User: What is the target?

Model: It is A2103_04590, a UPF0235 protein from Gammaproteobacteria. The site is mostly loop, with a little helix and strand. Everything said here about structure or binding comes from computation, not measurement.

User: The binder is an antibody Fv, numbered sequentially along each chain.

Target: MRSDNFYHWEKENLIVQVHAQPRAKRDEIAGVYDHALKVRIKAPPVDGKANDYLCRFLADQFEVPIRQVILKSGEHDRKKRFQIHAPQKLPKEISADDKQNRTR

Starting design: VH: QVQLVQSGAEVKKPGSSVKVSCRASGGTFSISAISWVRQAPGQGLEWMGGIIPFFDTAHYAQKFQGRVTITADASTSTAYMELSSLRSEDTAVYYCARGNVSIGGPVRLGLGHLAYWGQGTLVTVSS VL: AIRMTQSPSSVSASVGDRVTITCRASQSIRNKTAWYQQKPGKAPKLLIYSVSNLQSGVPSRFSGSGSGTDFTLTISSLQPEDFATYYCQQRRYNVVTFGPGTKVDIK

Predicted starting complex, target first:
Amino acid sequence: MRSDNFYHWEKENLIVQVHAQPRAKRDEIAGVYDHALKVRIKAPPVDGKANDYLCRFLADQFEVPIRQVILKSGEHDRKKRFQIHAPQKLPKEISADDKQNRTR
Amino acid sequence: QVQLVQSGAEVKKPGSSVKVSCRASGGTFSISAISWVRQAPGQGLEWMGGIIPFFDTAHYAQKFQGRVTITADASTSTAYMELSSLRSEDTAVYYCARGNVSIGGPVRLGLGHLAYWGQGTLVTVSS
Amino acid sequence: AIRMTQSPSSVSASVGDRVTITCRASQSIRNKTAWYQQKPGKAPKLLIYSVSNLQSGVPSRFSGSGSGTDFTLTISSLQPEDFATYYCQQRRYNVVTFGPGTKVDIK
Repeated sequence: MRSDNFYHWEKENLIVQVHAQPRAKRDEIAGVYDHALKVRIKAPPVDGKANDYLCRFLADQFEVPIRQVILKSGEHDRKKRFQIHAPQKLPKEISADDKQNRTR
Repeated sequence: QVQLVQSGAEVKKPGSSVKVSCRASGGTFSISAISWVRQAPGQGLEWMGGIIPFFDTAHYAQKFQGRVTITADASTSTAYMELSSLRSEDTAVYYCARGNVSIGGPVRLGLGHLAYWGQGTLVTVSS
Repeated sequence: AIRMTQSPSSVSASVGDRVTITCRASQSIRNKTAWYQQKPGKAPKLLIYSVSNLQSGVPSRFSGSGSGTDFTLTISSLQPEDFATYYCQQRRYNVVTFGPGTKVDIK
């Protein structure tokens, strides 16, 4: 993974590293930092609630049902790994034309 | 800019099949989903299905499941809709349509709103 | 499958009238809606997407509103070129459904 190491595709699944920033003034994808997609959320840093909020935000951004967003690792860390099944929309930071990430 | 040009009108007999083509120009074919929508004379719009090139998957309206096949050929930027076992009630204008092409912003892989429409292809089914 | 209804099925109106068309989904479609205009012999034209966003080149007299299951298209001051059939659409869950259409005729 050349430019980013923060995402790759496993068939229809997008695997993405996320750096969560709770207590933000707004929910947003704030670019790529330290090999992760930086995501700001308004939720407080209470693990269970913050993780649920983050899943809902990602589901909305990738336009998938929440059951298609799975936290794979980092439950108690700011740096988290998500699986997103068959995302219908990609943020600008994730390339649809990354052929290296499509050969699985 | 984005244009969708469809194959010409066809006259078919009951029980046969028809394959309508839709050539896309402008924008990126492999990213945008293409839908097929038909309209019988005096009737409303009816979505038949669409293809999502990124996942190489097609989705079909339940009514047409088993009779319609939607495919795409990226090398020619052309989508196809084939409807089999034709009946007189399949007489309609068949449209292809696609969403906006995103450049420099979020990219839509799945089905979206239909911003660009082909000119339509009249298929007449009669004995 | 999500069913879509439209009301009214037709309306007779004069130039300058305010026309309101409603669309109802059988279950929540959130903001996954669009509105189309179609004139006889022509392909449909996208007017509004995602509830209230005006497509490029569409006059500002067209507006959309609503949420969940109930959506509205409004033409604030009907013009001669607005006599057409209008369709709502939902696109949730990779399935597209159109409403049955509303014909706007000259009075």

How do they meet?

Model: Heavy-chain CDR-H3 forms backbone hydrogen bonds with target Q88 and L90, while CDR-H2 lies against target W9, E12, A86 and P87. Basic light-chain residues pair with target D60 and E63.

User: Heavy-chain I52 grazes target Q88, R108 pairs with target E63 near K89, and L109 binds the backbone of target Q88 and touches L90. Do I52V, R108A and L109F strengthen or weaken the complex?

Model: They greatly weaken the predicted complex. No reliable binding arrangement emerges, and the three edits cannot be separated.

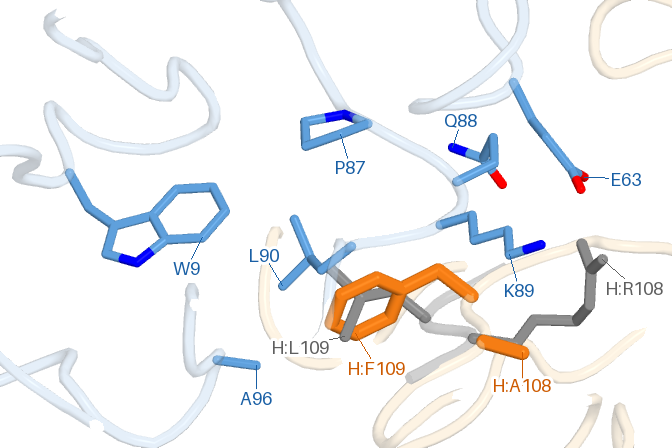
Heavy-chain L109F and R108A near target E63, Q88 and L90, with old side chains gray, new ones orange and target residues blue. Only one of the repeated predictions is pictured each time, with dashes for its possible hydrogen bonds; the text counts only contacts that most of the models share.

User: Heavy-chain F54 touches target W9, A96 and R102, and light-chain N94 hydrogen-bonds to target Q88. Do heavy-chain F54T and L109Y with light-chain N94G compromise recognition?

Model: Yes, predicted recognition is severely compromised, with no dependable pose. Lost aromatic contact or crowding near target L90 could contribute.

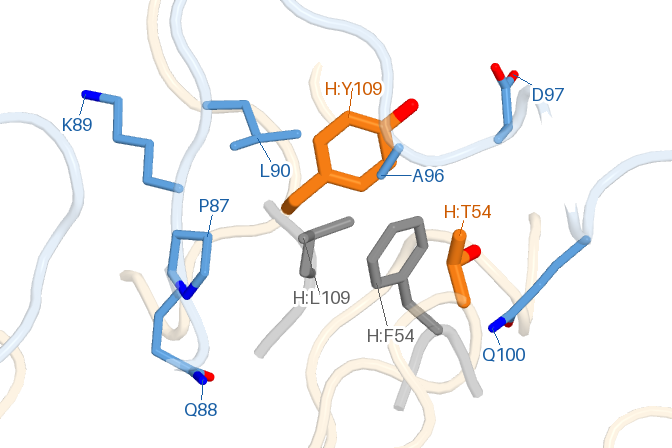
Heavy-chain F54T and L109Y near target Q88, L90 and A96.

User: Heavy-chain G110 binds the backbone of target Q88, and light-chain K32 pairs with target E63. With heavy-chain F54W and G110S plus light-chain K32N, should we expect improvement?

Model: No, expect a large decline. The binder's placement becomes uncertain, so contacts cannot explain it.

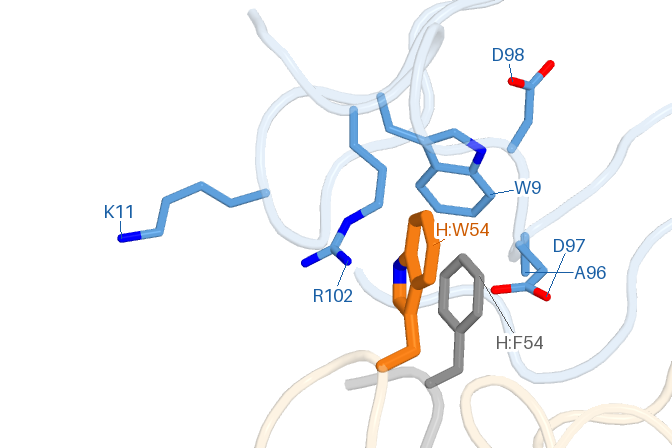
Heavy-chain F54W near target W9, A96 and R102.

User: Heavy-chain F55 rests against target W9, E12, A86 and P87. Does F55Y hurt binding?

Model: No, it helps predicted binding, and this variant becomes the running best. Tyrosine gives up W9 but keeps the other contacts and hydrogen-bonds to the backbone of target P87. Its hydroxyl probably anchors a ring that already fits. Light-chain Y93 also gains contact with target P65.

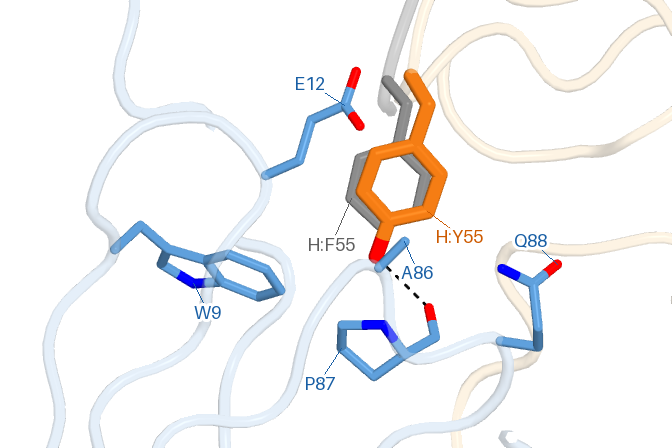
Heavy-chain F55Y near target E12, A86 and P87.

User: Heavy-chain P106 touches target K89, while L109 and G110 hold target Q88. Do P106G, L109I and G110S strengthen or weaken the complex?

Model: They weaken it in the prediction. The backbone bonds survive and heavy-chain S110 touches target Q88, but I109 loses its packing there, and G106 only brushes target L90, P91 and K92. A looser, more flexible loop may be the cost.

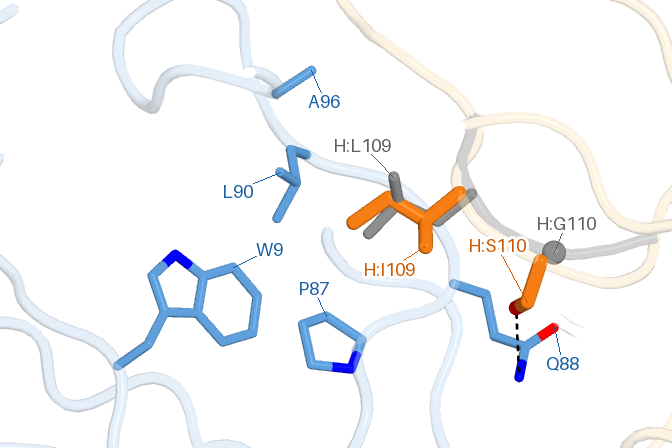
Heavy-chain L109I and G110S near target Q88 and L90.

User: Heavy-chain Y55 binds target P87, G104 skims target K92, and L109 lies against target Q88 and L90. Do Y55L, G104R and L109F compromise recognition?

Model: Yes, predicted recognition falls sharply, with no trustworthy pose. Leucine cannot supply tyrosine's hydrogen bond, and arginine might repel target K92.

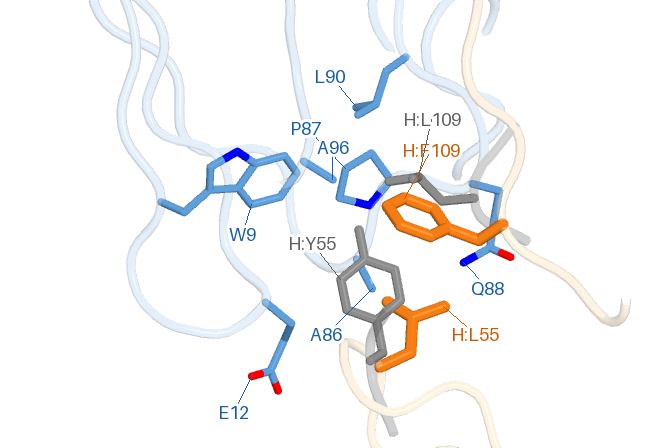
Heavy-chain L109F and Y55L near target P87, Q88 and L90.

User: Suppose heavy-chain Y55F, beside target P87, accompanies L109I and G110S, beside target Q88. Should we expect improvement?

Model: No, expect a steep decline and no settled arrangement. The same CDR-H3 pair retained a pose alongside heavy-chain Y55 and G106, so the hydroxyl may cushion disturbances elsewhere, though the comparison isn't clean.

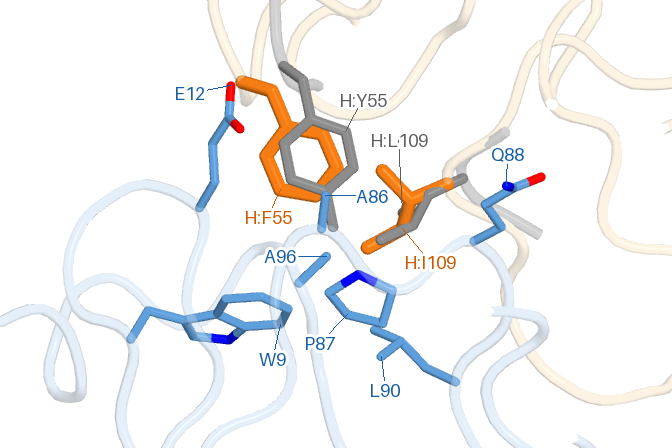
Heavy-chain Y55F and L109I near target P87, Q88 and L90.

User: Heavy-chain T57 and S102 make no lasting target contact, and P106 touches target K89. Do T57A, S102H and P106T hurt binding?

Model: No, they help predicted binding, and all three enter the running best. Heavy-chain A57 and H102 stay clear, T106 lightly brushes target K89 through K92, and light-chain Y93 leaves target P65. These contacts don't explain the gain.

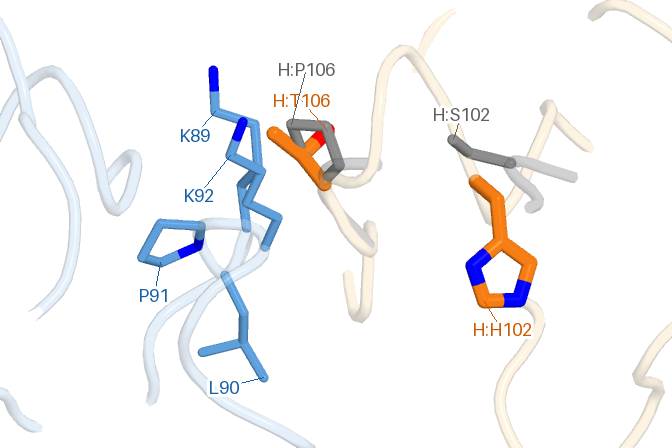
Heavy-chain P106T and S102H near target K89 through K92.

User: Heavy-chain R108 forms a salt bridge with target E63 but sits near the positive target K89. Does R108I strengthen or weaken the complex?

Model: It is predicted to do neither, so the running best stays. Isoleucine settles against target K89, heavy-chain L109 regains packing with target Q88, and light-chain K32 resumes pairing with target E63. These gains and reduced repulsion plausibly offset the lost bridge.

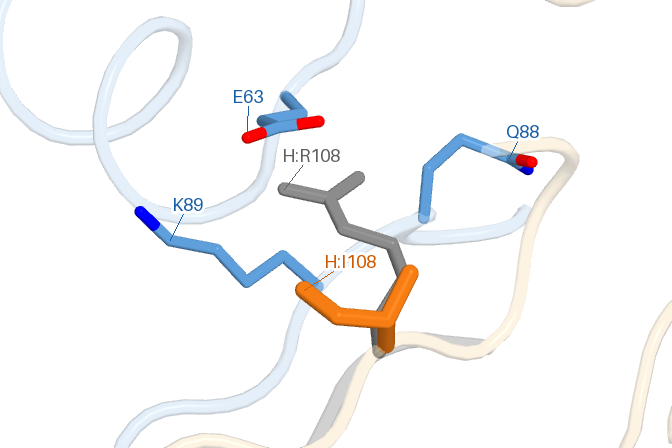
Heavy-chain R108I near target E63 and K89.

User: Light-chain R91 also pairs with target E63. Does R91T compromise recognition?

Model: No, predicted recognition is essentially unaffected, and the edit isn't kept. Threonine doesn't hold the target, while heavy-chain L109 gains packing with target Q88. Heavy-chain R108 still pairs with E63, perhaps making this bridge dispensable.

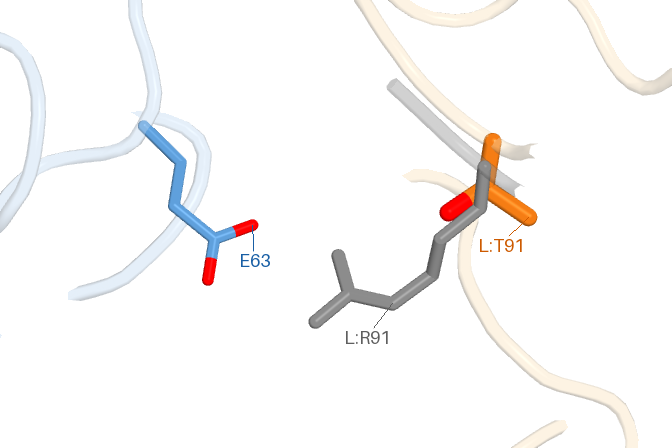
Light-chain R91T near target E63.

User: Heavy-chain Y55 bonds to target P87, while heavy-chain L109 and light-chain N94 bond to target Q88. Should we expect improvement from heavy-chain Y55F and L109I with light-chain N94Y?

Model: No, expect a decline. Light-chain Y94 touches target P65 and Q88 and hydrogen-bonds to Q68, and heavy-chain I109 keeps leucine's contacts. But heavy-chain F55 trades the P87 bond for contact with target W9, a plausible part of the loss.

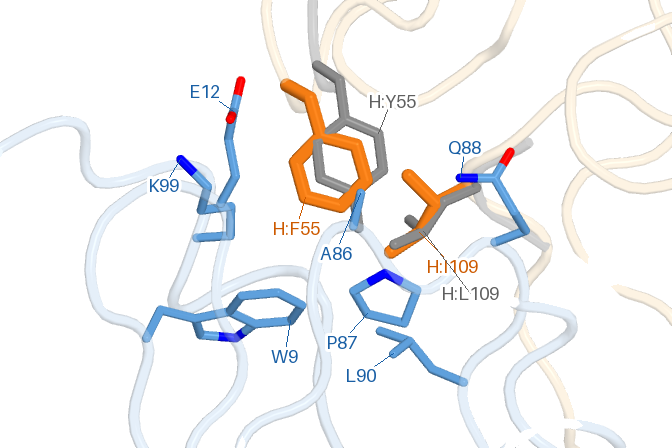
Heavy-chain Y55F and L109I near target W9, P87 and L90.

User: Heavy-chain H113 has no consistent target contact. Does H113F hurt binding?

Model: No, predicted binding is essentially unchanged, and the edit isn't kept. A few contacts appear elsewhere, but phenylalanine also stays off the target, which probably explains the tolerance.

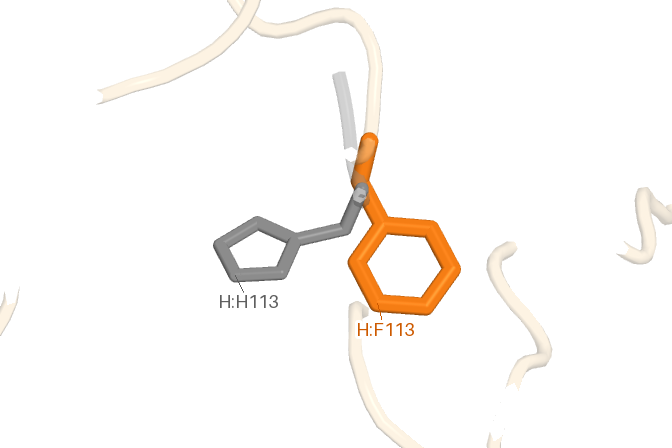
Heavy-chain H113F, with no target residue close enough to draw.

User: Heavy-chain Y55 covers target E12, A86 and P87. Does Y55D alone strengthen or weaken the complex?

Model: It greatly weakens the predicted complex. Aspartate hydrogen-bonds to target Q88 but loses the ring's contacts and the P87 bond, and new contacts between heavy-chain F54 and target K99 don't compensate. A short acid probably covers too little and may repel target E12.

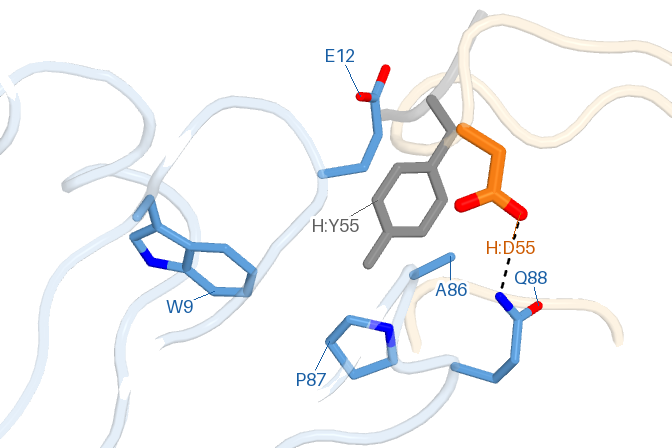
Heavy-chain Y55D near target E12, P87 and Q88.

User: Heavy-chain P53 and light-chain V51 have no persistent target contacts, and heavy-chain R108 sits between target E63 and K89. Do heavy-chain P53V and R108I with light-chain V51A compromise recognition?

Model: No, predicted recognition improves, and all three join the running best. Heavy-chain I108 and T106 lie against target K89, heavy-chain L109 against target Q88, and light-chain K32 pairs with target E63. R108I alone is neutral, so its companions seem to matter, perhaps through loop shape, since neither engages the target.

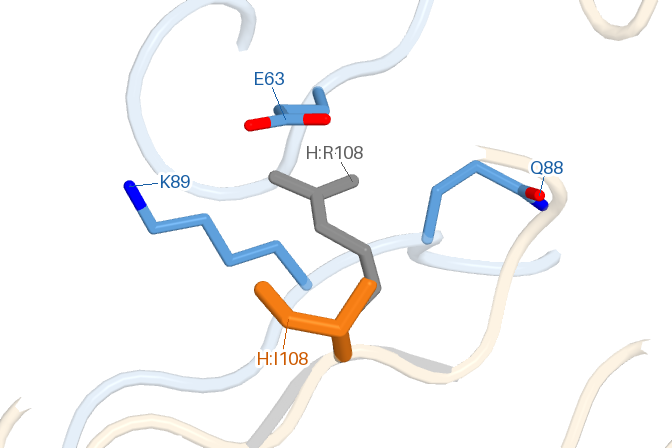
Heavy-chain R108I near target E63, Q88 and K89.

User: Heavy-chain Y55 binds target P87, heavy-chain L111 grazes target Q88, and light-chain R30 pairs with target D60. Should we expect improvement from heavy-chain Y55N and L111V with light-chain R30K?

Model: No, expect a large decline, without a credible pose. Losing the tyrosine ring is a reasonable suspect, though it isn't isolated here.

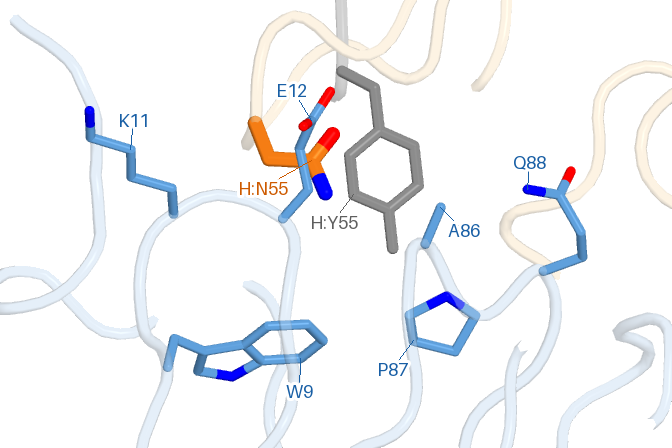
Heavy-chain Y55N near target E12, A86 and P87.

User: Heavy-chain L109 touches target L90 and, like G110, binds the backbone of target Q88. Light-chain R30 pairs with target D60. Do heavy-chain L109R and G110V with light-chain R30F hurt binding?

Model: Yes, they badly hurt predicted binding. Heavy-chain R109 gains a salt bridge with target D98 but leaves L90, V110 loses the backbone bond, and light-chain F30 loses D60. The new charge pair apparently cannot repay those losses.

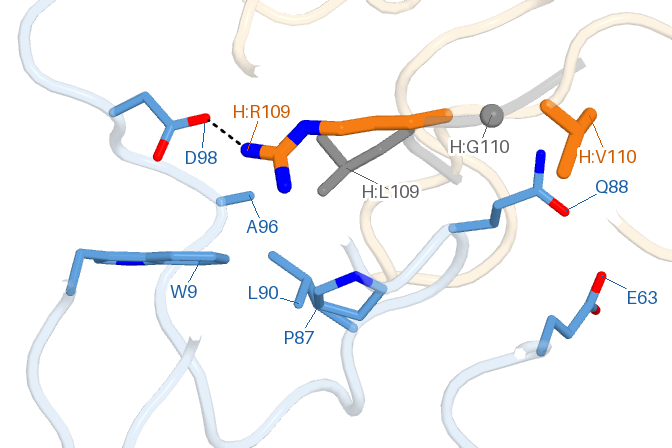
Heavy-chain L109R and G110V near target Q88, L90 and D98.

User: Heavy-chain F54 now touches target W9 and N101, Y55 touches target P87, and L109 touches target L90. Do F54W, Y55W and L109W strengthen or weaken the complex?

Model: They weaken it greatly in the prediction, leaving no convincing arrangement. Three tryptophans may be too bulky for this surface.

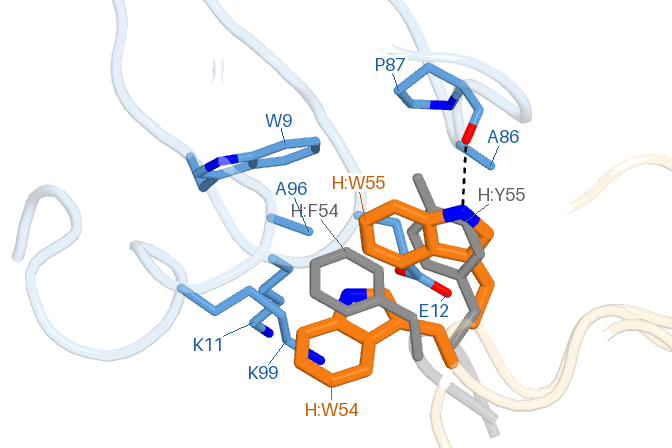
Heavy-chain Y55W and F54W near target W9, E12 and P87.

User: Heavy-chain T28 has no regular target contact, while L109 and G110 bind the backbone of target Q88. Do T28A, L109G and G110Y compromise recognition?

Model: Yes, predicted recognition is severely compromised, and the pose shifts. Heavy-chain G109 keeps only its backbone bond, while Y110 leaves target Q88 for E63 and K89. Heavy-chain T106 and I108 now bond to the backbone of target L90 and Q88, suggesting that the loop slips out of register.

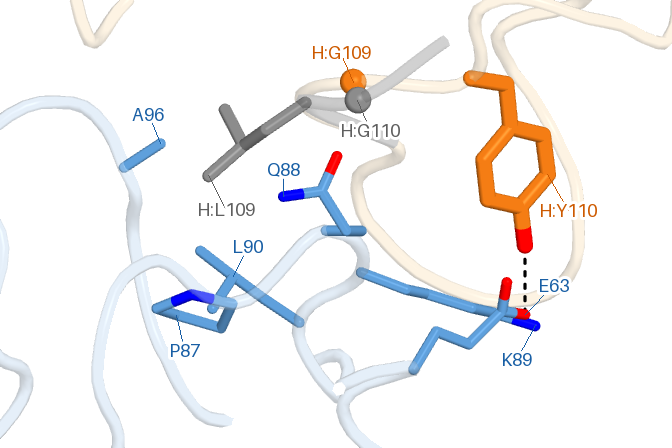
Heavy-chain L109G and G110Y near target E63, Q88 and L90.

User: Which design is best overall?

Model: The one carrying heavy-chain P53V, F55Y, T57A, S102H, P106T and R108I with light-chain V51A. Its predicted binding is far better than the start's, and its modelled interface is confident.

Final design: VH: QVQLVQSGAEVKKPGSSVKVSCRASGGTFSISAISWVRQAPGQGLEWMGGIIVFYDAAHYAQKFQGRVTITADASTSTAYMELSSLRSEDTAVYYCARGNVHIGGTVILGLGHLAYWGQGTLVTVSS VL: AIRMTQSPSSVSASVGDRVTITCRASQSIRNKTAWYQQKPGKAPKLLIYSASNLQSGVPSRFSGSGSGTDFTLTISSLQPEDFATYYCQQRRYNVVTFGPGTKVDIK

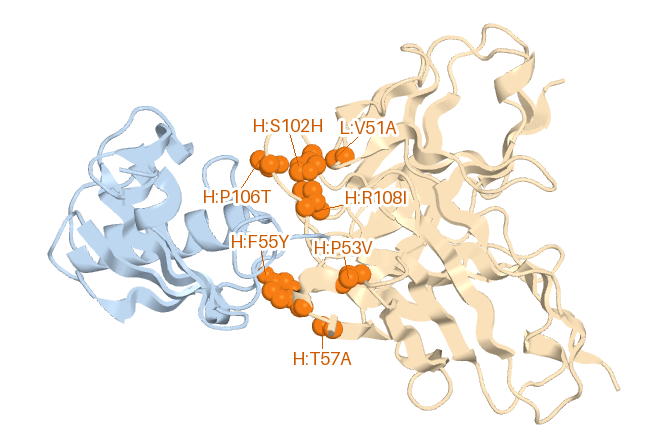
The whole final complex, target pale blue and binder pale orange, with side chains that differ from the start as orange spheres.

User: What does this target want from a binder?

Model: The predictions favor a CDR-H3 that pairs backbone to backbone with target Q88 and L90, through heavy-chain V107, L109 and G110. They favor leucine at 109 and glycine at 110: every variant changing either declines, though always with other edits present. Heavy-chain T106 and I108 provide uncharged contact with target K89.

The clearest preference is tyrosine at heavy-chain 55, covering target E12 and A86 and bonding to P87, with heavy-chain F54 against target W9. Light-chain R30, K32 and R91 supply positive charge for target D60 and E63, although a single bridge to E63 appears expendable when another remains.

The predictions argue against an acid or loss of the ring at heavy-chain 55, added bulk at heavy-chain 109 and 110, and new side-chain contacts gained at the expense of the backbone pairing.